A proline on a strand of the target, a DUF2808 domain-containing protein from Cyanobacteriota, lay at the centre of this binding site, with hydrophobic side chains of a 63-residue, three-helix minibinder gathered around it. All structures and outcomes here are computational predictions, and none was measured by experiment.

Target sequence: MKKLIYTVTFTLFLASSVTTAWAKNPNDAKFSHLGNSAAVPNIARIPDATHKFDVHVQGKALSELAIDLPEGISINKGIEVQNKLGQKIPTTVSINNKKATVAFSEPIVPGTTISIRMKVVNTPDYKETWHYPVSVKKVGMKEAIPLGLARIQTYGG

Starting binder: DSEEDEEYEMQYKFLLKWFEKNKDSFSEKDLKKFISLFYKLKNSSSKEPTYDELKEFIHLIVQ

Here is the predicted structure of the unmutated complex.
Amino acid sequence: MKKLIYTVTFTLFLASSVTTAWAKNPNDAKFSHLGNSAAVPNIARIPDATHKFDVHVQGKALSELAIDLPEGISINKGIEVQNKLGQKIPTTVSINNKKATVAFSEPIVPGTTISIRMKVVNTPDYKETWHYPVSVKKVGMKEAIPLGLARIQTYGG
Amino acid sequence: DSEEDEEYEMQYKFLLKWFEKNKDSFSEKDLKKFISLFYKLKNSSSKEPTYDELKEFIHLIVQ
């Protein structure tokens, strides 16, 4: 079962040619999902970058967000969350064992776009695509669900 | 192109890995819905769910 599913998934993924099924997903109006992401600055040897990504909150309100930190990433000044107007959203942040947890002081209601901003991030000095696993907890639920991998690009030089 | 295909594969595998780790905690009713919808697709082919379909089921199964 497990190997069969993995093999079939790989084959269908390749055979699905030019279809970018994950782009412009029709369920984006129904369920929370990742949005735009960036490193600022995006030149890896420049220290103290902000690594950021958007979350479009849909469906149920969110009480918590978690980020797994890939190897080579350190966050030195915490995580700040902003709304579309750039206003800070009150949070409690914990960064332990290469995982960051963001608890929202008030649930983030559907229809809201928030910017998750990892402050003072240091990376190795080379071009890399950083993938941050992101999960969230819905209000009233104990189990987290994955939103996907936030993709943040840095460049050497 | 190939970078976009590799990105899609990575995103898909991440969600599928989560599903595999958590499938034993799903109710039998929810698992039957998943099987009925994805492996008995209306297209009759043995297609795996798309990224969007997998995401939808993950959001719905966690209830």

That proline, target P146, touched binder F14, L15, W18 and I58. Nearby, the binder's first helix lay against target H131, L149 and R151, and its third helix against target F31 and I145. Each variant was made from the parent, the best design up to that point. Edited positions always refer to the binder.

## Variant 1

With F to Y at position 38 and V to F at position 62, predicted affinity rose above the starting design's. In the second helix, F38 had lacked a steady partner, whereas Y38 packed against target V8 and L12. Near the binder's end, F62 kept valine's contact with target I145 and added a backbone hydrogen bond to target K138. Binder H59 also gained a hydrogen bond to the target P146 backbone. Either edit could have helped, and both were carried forward.

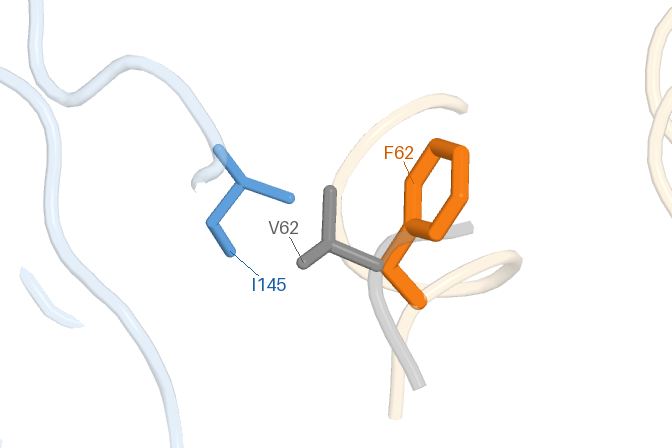
V to F at position 62 beside target I145, with the old binder laid onto the new pose, the old side chain gray, the new one orange and target residues blue. The close-ups each come from a single predicted structure, whose polar contacts are dashed; some don't hold up in repeat predictions, and the text doesn't count them.

## Variant 2

Once E to R at position 7, D to S at position 24 and E to K at position 48 were made, binding was expected to be far poorer. No reliable pose emerged. Binder E7 had hydrogen-bonded to target H131 and formed a salt bridge with target R151, so arginine there may have brought repulsion. Binder D24 had only grazed target Y6, and E48, in a loop, had rested on target L12 and A15.

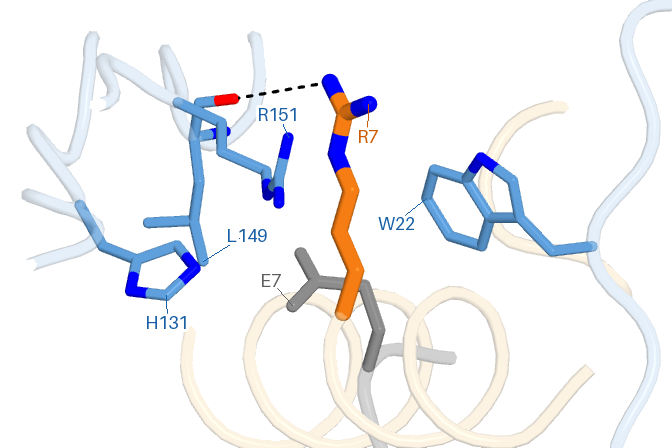
E to R at position 7, with target W22, H131, L149 and R151.

## Variant 3

After E to Y at position 7 and K to L at position 55, the binder was predicted to bind more tightly. Y7 gave up the salt bridge but packed against target H131, L149 and R151 and hydrogen-bonded to the L149 backbone. A neutral ring can lie against histidine and arginine without repulsion. In the third helix, K55 had hardly reached the target, while L55 met its hydrophobic F31 and P146. The pose shifted, and binder E4 took up a salt bridge with target R151. This became the parent.

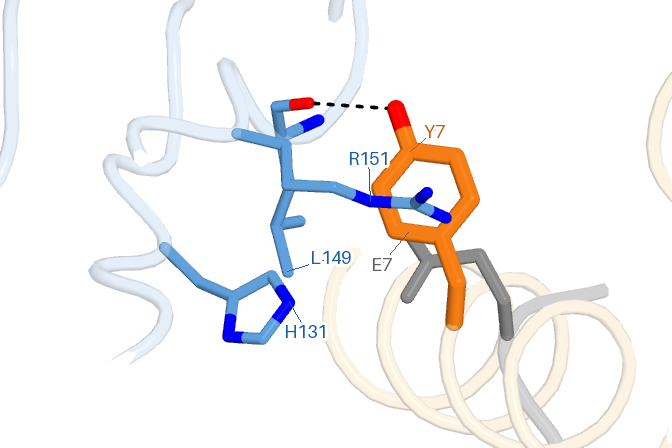
E to Y at position 7, with target H131, L149 and R151.

## Variant 4

When Y to F at position 8, L to Q at position 16 and Y to F at position 39 went in, predicted affinity fell. Position 8 made only glancing contact with either ring. Q16 lost leucine's packing on target F10 and F13, and F39 lost tyrosine's on target L12. Binder Q11 also lost its hydrogen bond to the target L149 backbone. The losses were scattered, and no single edit could be blamed.

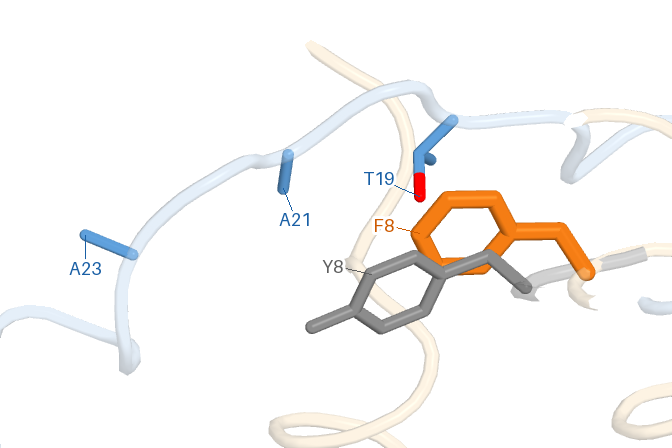
Y to F at position 8, with target T19, A21 and A23.

## Variant 5

With L to F at position 16, W to Y at position 18 and L to D at position 31, modelled affinity sank far below the parent's. The binder adopted a different pose. Y18 still touched target I145 and P146 but lacked tryptophan's hydrogen bond to the target A144 backbone. F16 found no steady partner, nor did D31, where leucine had packed on target I5, Y6 and T9. A carboxylate plausibly suited that largely nonpolar helix face poorly.

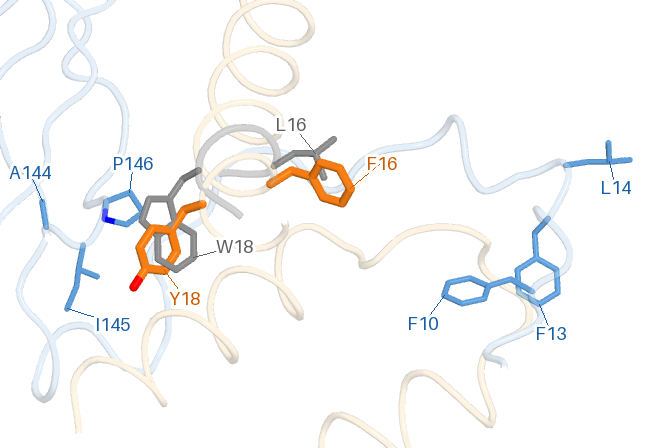
W to Y at position 18 and L to F at position 16, with target F10, F13, A144, I145 and P146.

## Variant 6

Given D to I at position 1, K to V at position 23 and P to H at position 49, binding was expected to be poorer. Position 1 stayed clear of the target. Position 23 traded target Y6 for K3, and H49, in a loop, gained a hydrogen bond to the target W22 backbone. However, the pose shifted and binder L15 and L16 left target F13, which may have outweighed the new bond.

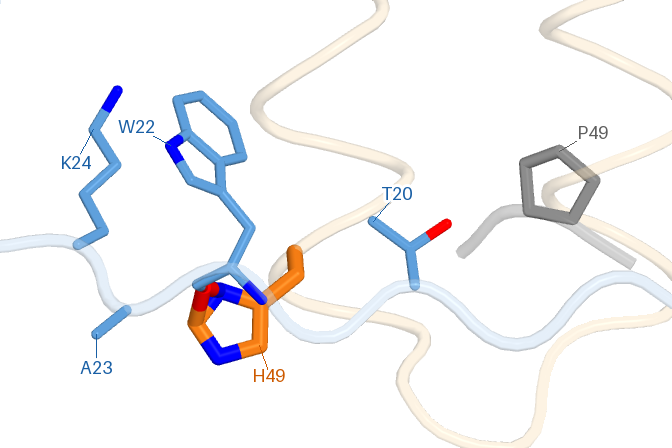
P to H at position 49, with the old binder laid onto the new pose, near target T20, W22, A23 and K24.

## Variant 7

After M to S at position 10, F to M at position 19 and T to L at position 50, the binder was predicted to bind about as before. The short S10 only brushed target H131 and L149, where methionine had packed. M19 lost the ring's contacts with target Y6, T9, F10 and F13, and L50 left target A21. In the shifted pose, binder I58 gained target P146 and binder L60 gained target F31, perhaps compensating. The parent was kept.

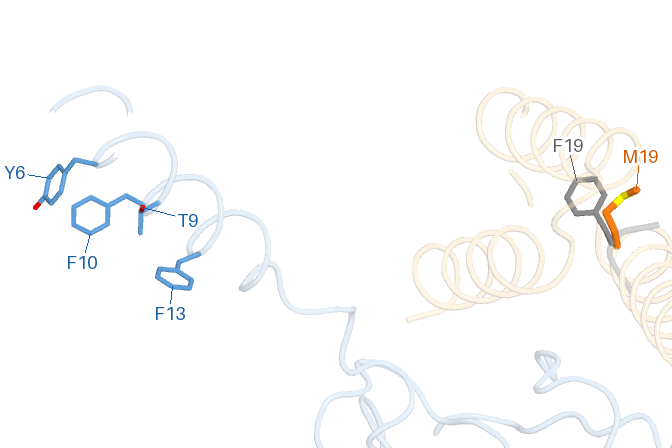
F to M at position 19, with target Y6, T9, F10 and F13.

## Variant 8

When F to D at position 26 and Y to F at position 38 were introduced, predicted affinity fell steeply. Binder F26, in a loop, had packed on target Y6 and made a backbone hydrogen bond to target K2. Binder Y38 had both packed on target L12 and hydrogen-bonded to its backbone. The pose changed, and neither replacement held a steady contact. Losing the ring at 26, the hydroxyl at 38, or both could have been responsible.

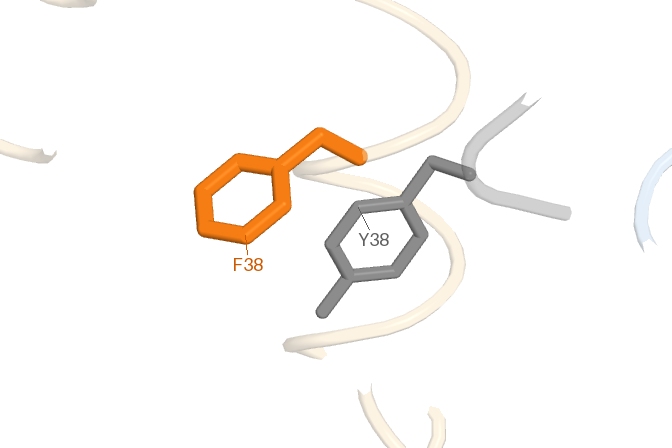
Y to F at position 38, with the old binder laid onto the new pose and no target residue near enough to draw.

## Variant 9

With D to L at position 52 and H to L at position 59, computed affinity dropped far below the parent's. L52 packed on target A23, which aspartate had barely reached. L59 kept histidine's packing on target F31 and I145, but the hydrogen bonds to target K138 and the P146 backbone disappeared. Leucine can fill similar space but has no polar side-chain atoms, suggesting that packing alone was insufficient here.

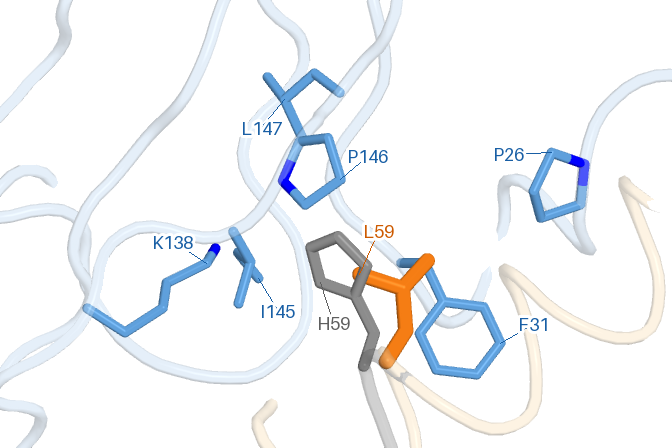
H to L at position 59, with target F31, K138, I145 and P146.

## Variant 10

Once W to M at position 18 and Y to V at position 38 were made, binding was expected to be much poorer. The model gave no dependable pose, so new contacts could not be read. Both original residues had combined aromatic packing with a hydrogen bond to the target backbone, W18 at target A144 and Y38 at target L12. Neither replacement side chain could donate such a bond.

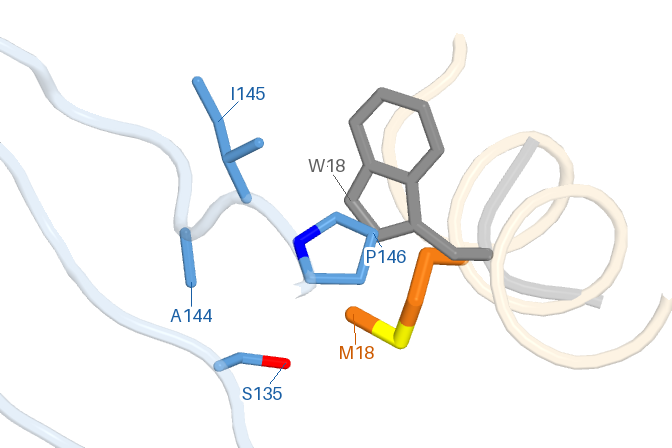
W to M at position 18, with the variant laid onto the parent's pose, beside target A144, I145 and P146.

## Variant 11

After F to G at position 14 and H to Q at position 59, the binder was predicted to bind far more loosely. Again the pose was uncertain. Binder F14 had covered target P133, V134, P146, G148 and L149. Glycine would leave that patch bare and tends to destabilize helices. Glutamine can hydrogen-bond but lacks histidine's ring, and its own effect could not be separated.

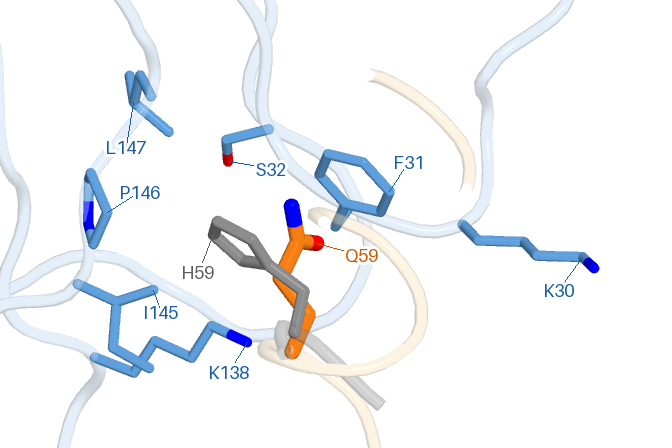
H to Q at position 59, with the variant laid onto the parent's pose, beside target F31, K138, I145 and P146.

## Variant 12

When E to D at position 4 and E to L at position 28 went in, predicted affinity fell. The shorter D4 kept the salt bridge to target R151 but lost packing on target W22. In the second helix, position 28 moved from target M1 and I5 to K2 and Y6. Binder L15, L16 and F19 each lost an aromatic partner on that same target helix, possibly explaining the decline.

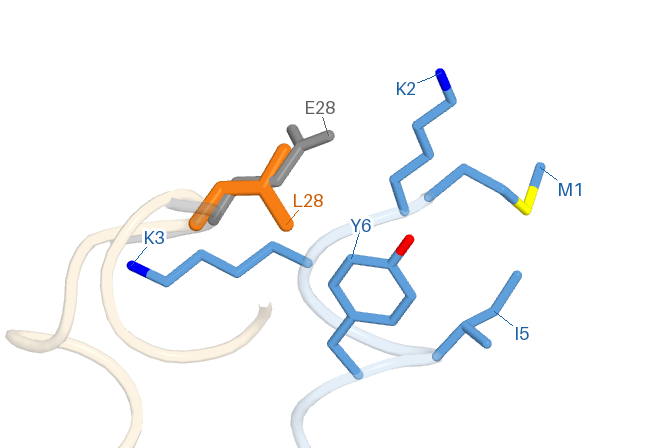
E to L at position 28, with target M1, K2, I5 and Y6.

## Variant 13

With M to D at position 10, E to R at position 56 and L to E at position 60, modelled affinity climbed above the parent's. D10 gave up target L149 but hydrogen-bonded to target H131, a natural partner for a carboxylate. R56 lost the salt bridge to target K30 while staying on target F31. E60 also reached that ring, where leucine had made no steady contact, although binder L55 left it. Long charged side chains can pack through their methylene groups. The edits were carried forward together.

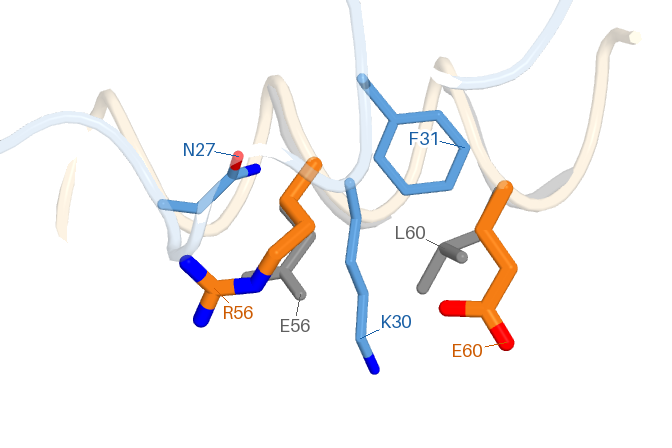
E to R at position 56 and L to E at position 60, with target N27, K30 and F31.

## Variant 14

Given Q to M at position 11 and L to S at position 16, binding was expected to be better. M11 lost glutamine's hydrogen bond to the target L149 backbone but kept packing on that leucine, which suits a nonpolar side chain. S16 gave up target F10 and F13 and barely reached target L14, so leucine's packing appeared dispensable. The pose shifted, bringing binder E4 and Y7 onto target T19, but also binder E6 near the like-charged target E128. The local contacts did not readily explain the gain. This became the parent.

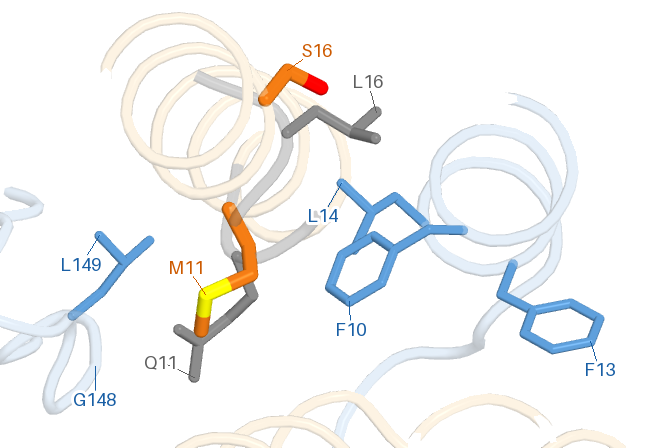
Q to M at position 11 and L to S at position 16, with target F10, F13, L14 and L149.

## Variant 15

After E to R at position 6 and L to I at position 41, the binder was predicted to bind much as before. R6 turned the like-charge approach to target E128 into a salt bridge, hydrogen-bonded to the target T129 backbone and packed on target H131. Position 41 remained out of contact. Elsewhere, binder F14 lost target L149, and binder Y38 and D52 lost hydrogen bonds to target S17 and T20, perhaps cancelling the benefit. The parent stayed.

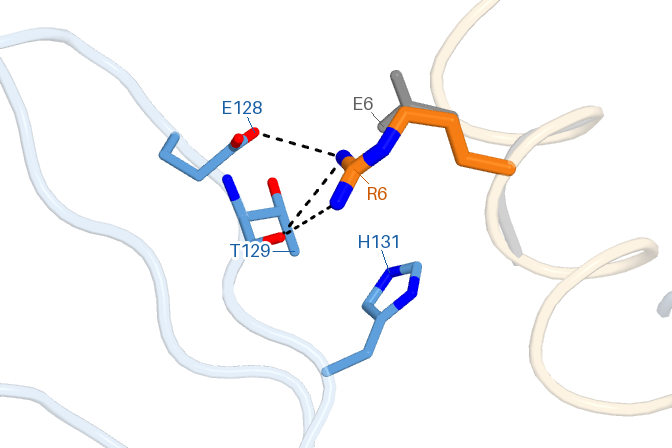
E to R at position 6, with target E128, T129 and H131.

## Variant 16

When L to F at position 15 and E to D at position 60 were introduced, predicted affinity fell. F15 kept target P146 but lost target L14, and the shorter D60 scarcely reached target F31. The pose shifted, taking binder E4 and Y7 off target T19. Extra bulk at 15 or reduced reach at 60 may have disturbed the fit.

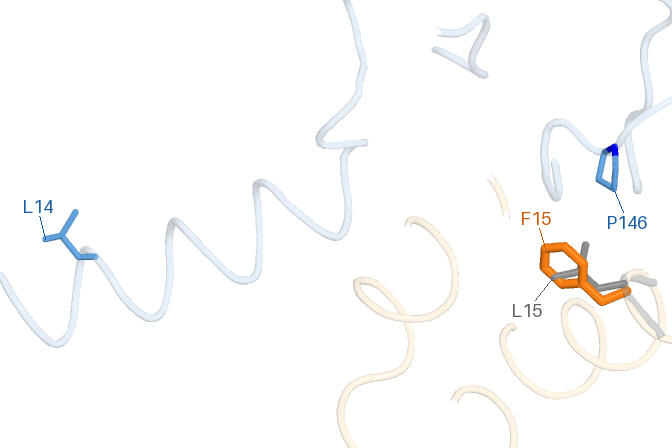
L to F at position 15, with target L14 and P146.

## Variant 17

With E to D at position 6 and K to E at position 23, computed affinity stayed about level with the parent's. D6 no longer approached target E128 and only grazed target H131. Where lysine had barely made contact, E23 packed on target M1 and I5 and hydrogen-bonded to the target K2 backbone. The pose shifted, and binder E4 and Y8 lost hydrogen bonds to target T19 and A15, a seemingly even trade. The edits were not kept.

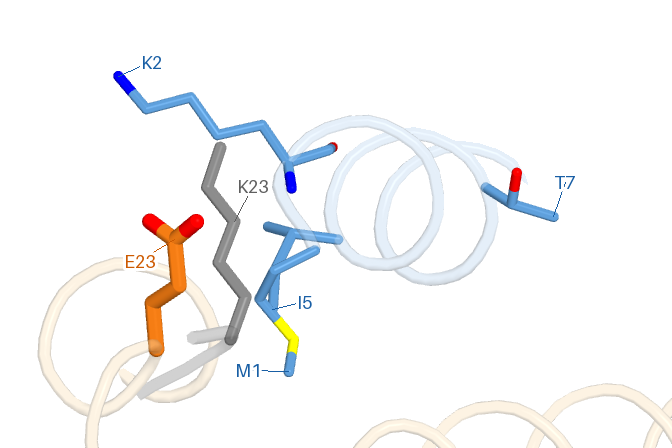
K to E at position 23, with target M1, K2, I5 and T7.

## The resulting design

The best design overall was variant 14, which included the edits of variants 1, 3 and 13. It was predicted to bind far better than the starting binder, with a confidently modelled interface.

Final binder: DSEEDEYYEDMYKFLSKWFEKNKDSFSEKDLKKFISLYYKLKNSSSKEPTYDELLRFIHEIFQ

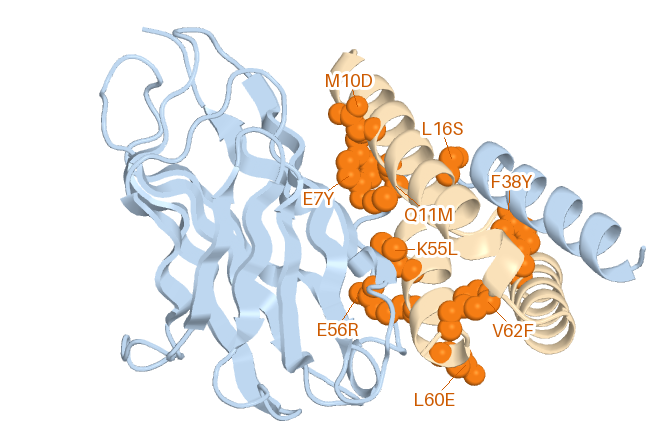
The whole final complex, with the target pale blue, the binder pale orange and side chains that differ from the start as orange spheres.

## What the target wanted

Because edits always came in groups, these preferences are inferences. The predictions favored a hydrophobic core around target P146, supplied by binder F14, L15, W18, L55 and I58. They also favored rings that could both pack and hydrogen-bond: binder W18 at target A144, H59 at target K138 and P146, and Y38, which ended up at target F13 and S17.

Around target H131, L149 and R151, the favored binder combination was an acid at 4, tyrosine at 7, aspartate at 10 and methionine at 11. Target F31 was met by the long side chains of binder R56 and E60, and the target's N-terminal helix by nonpolar residues such as binder L31, F34 and I35.

The predictions argued against variants that replaced binder F14, W18, Y38 or H59, put arginine at 7, or put aspartate at 26 or 31. A new salt bridge or hydrogen bond did not guarantee a predicted gain when contacts elsewhere were lost.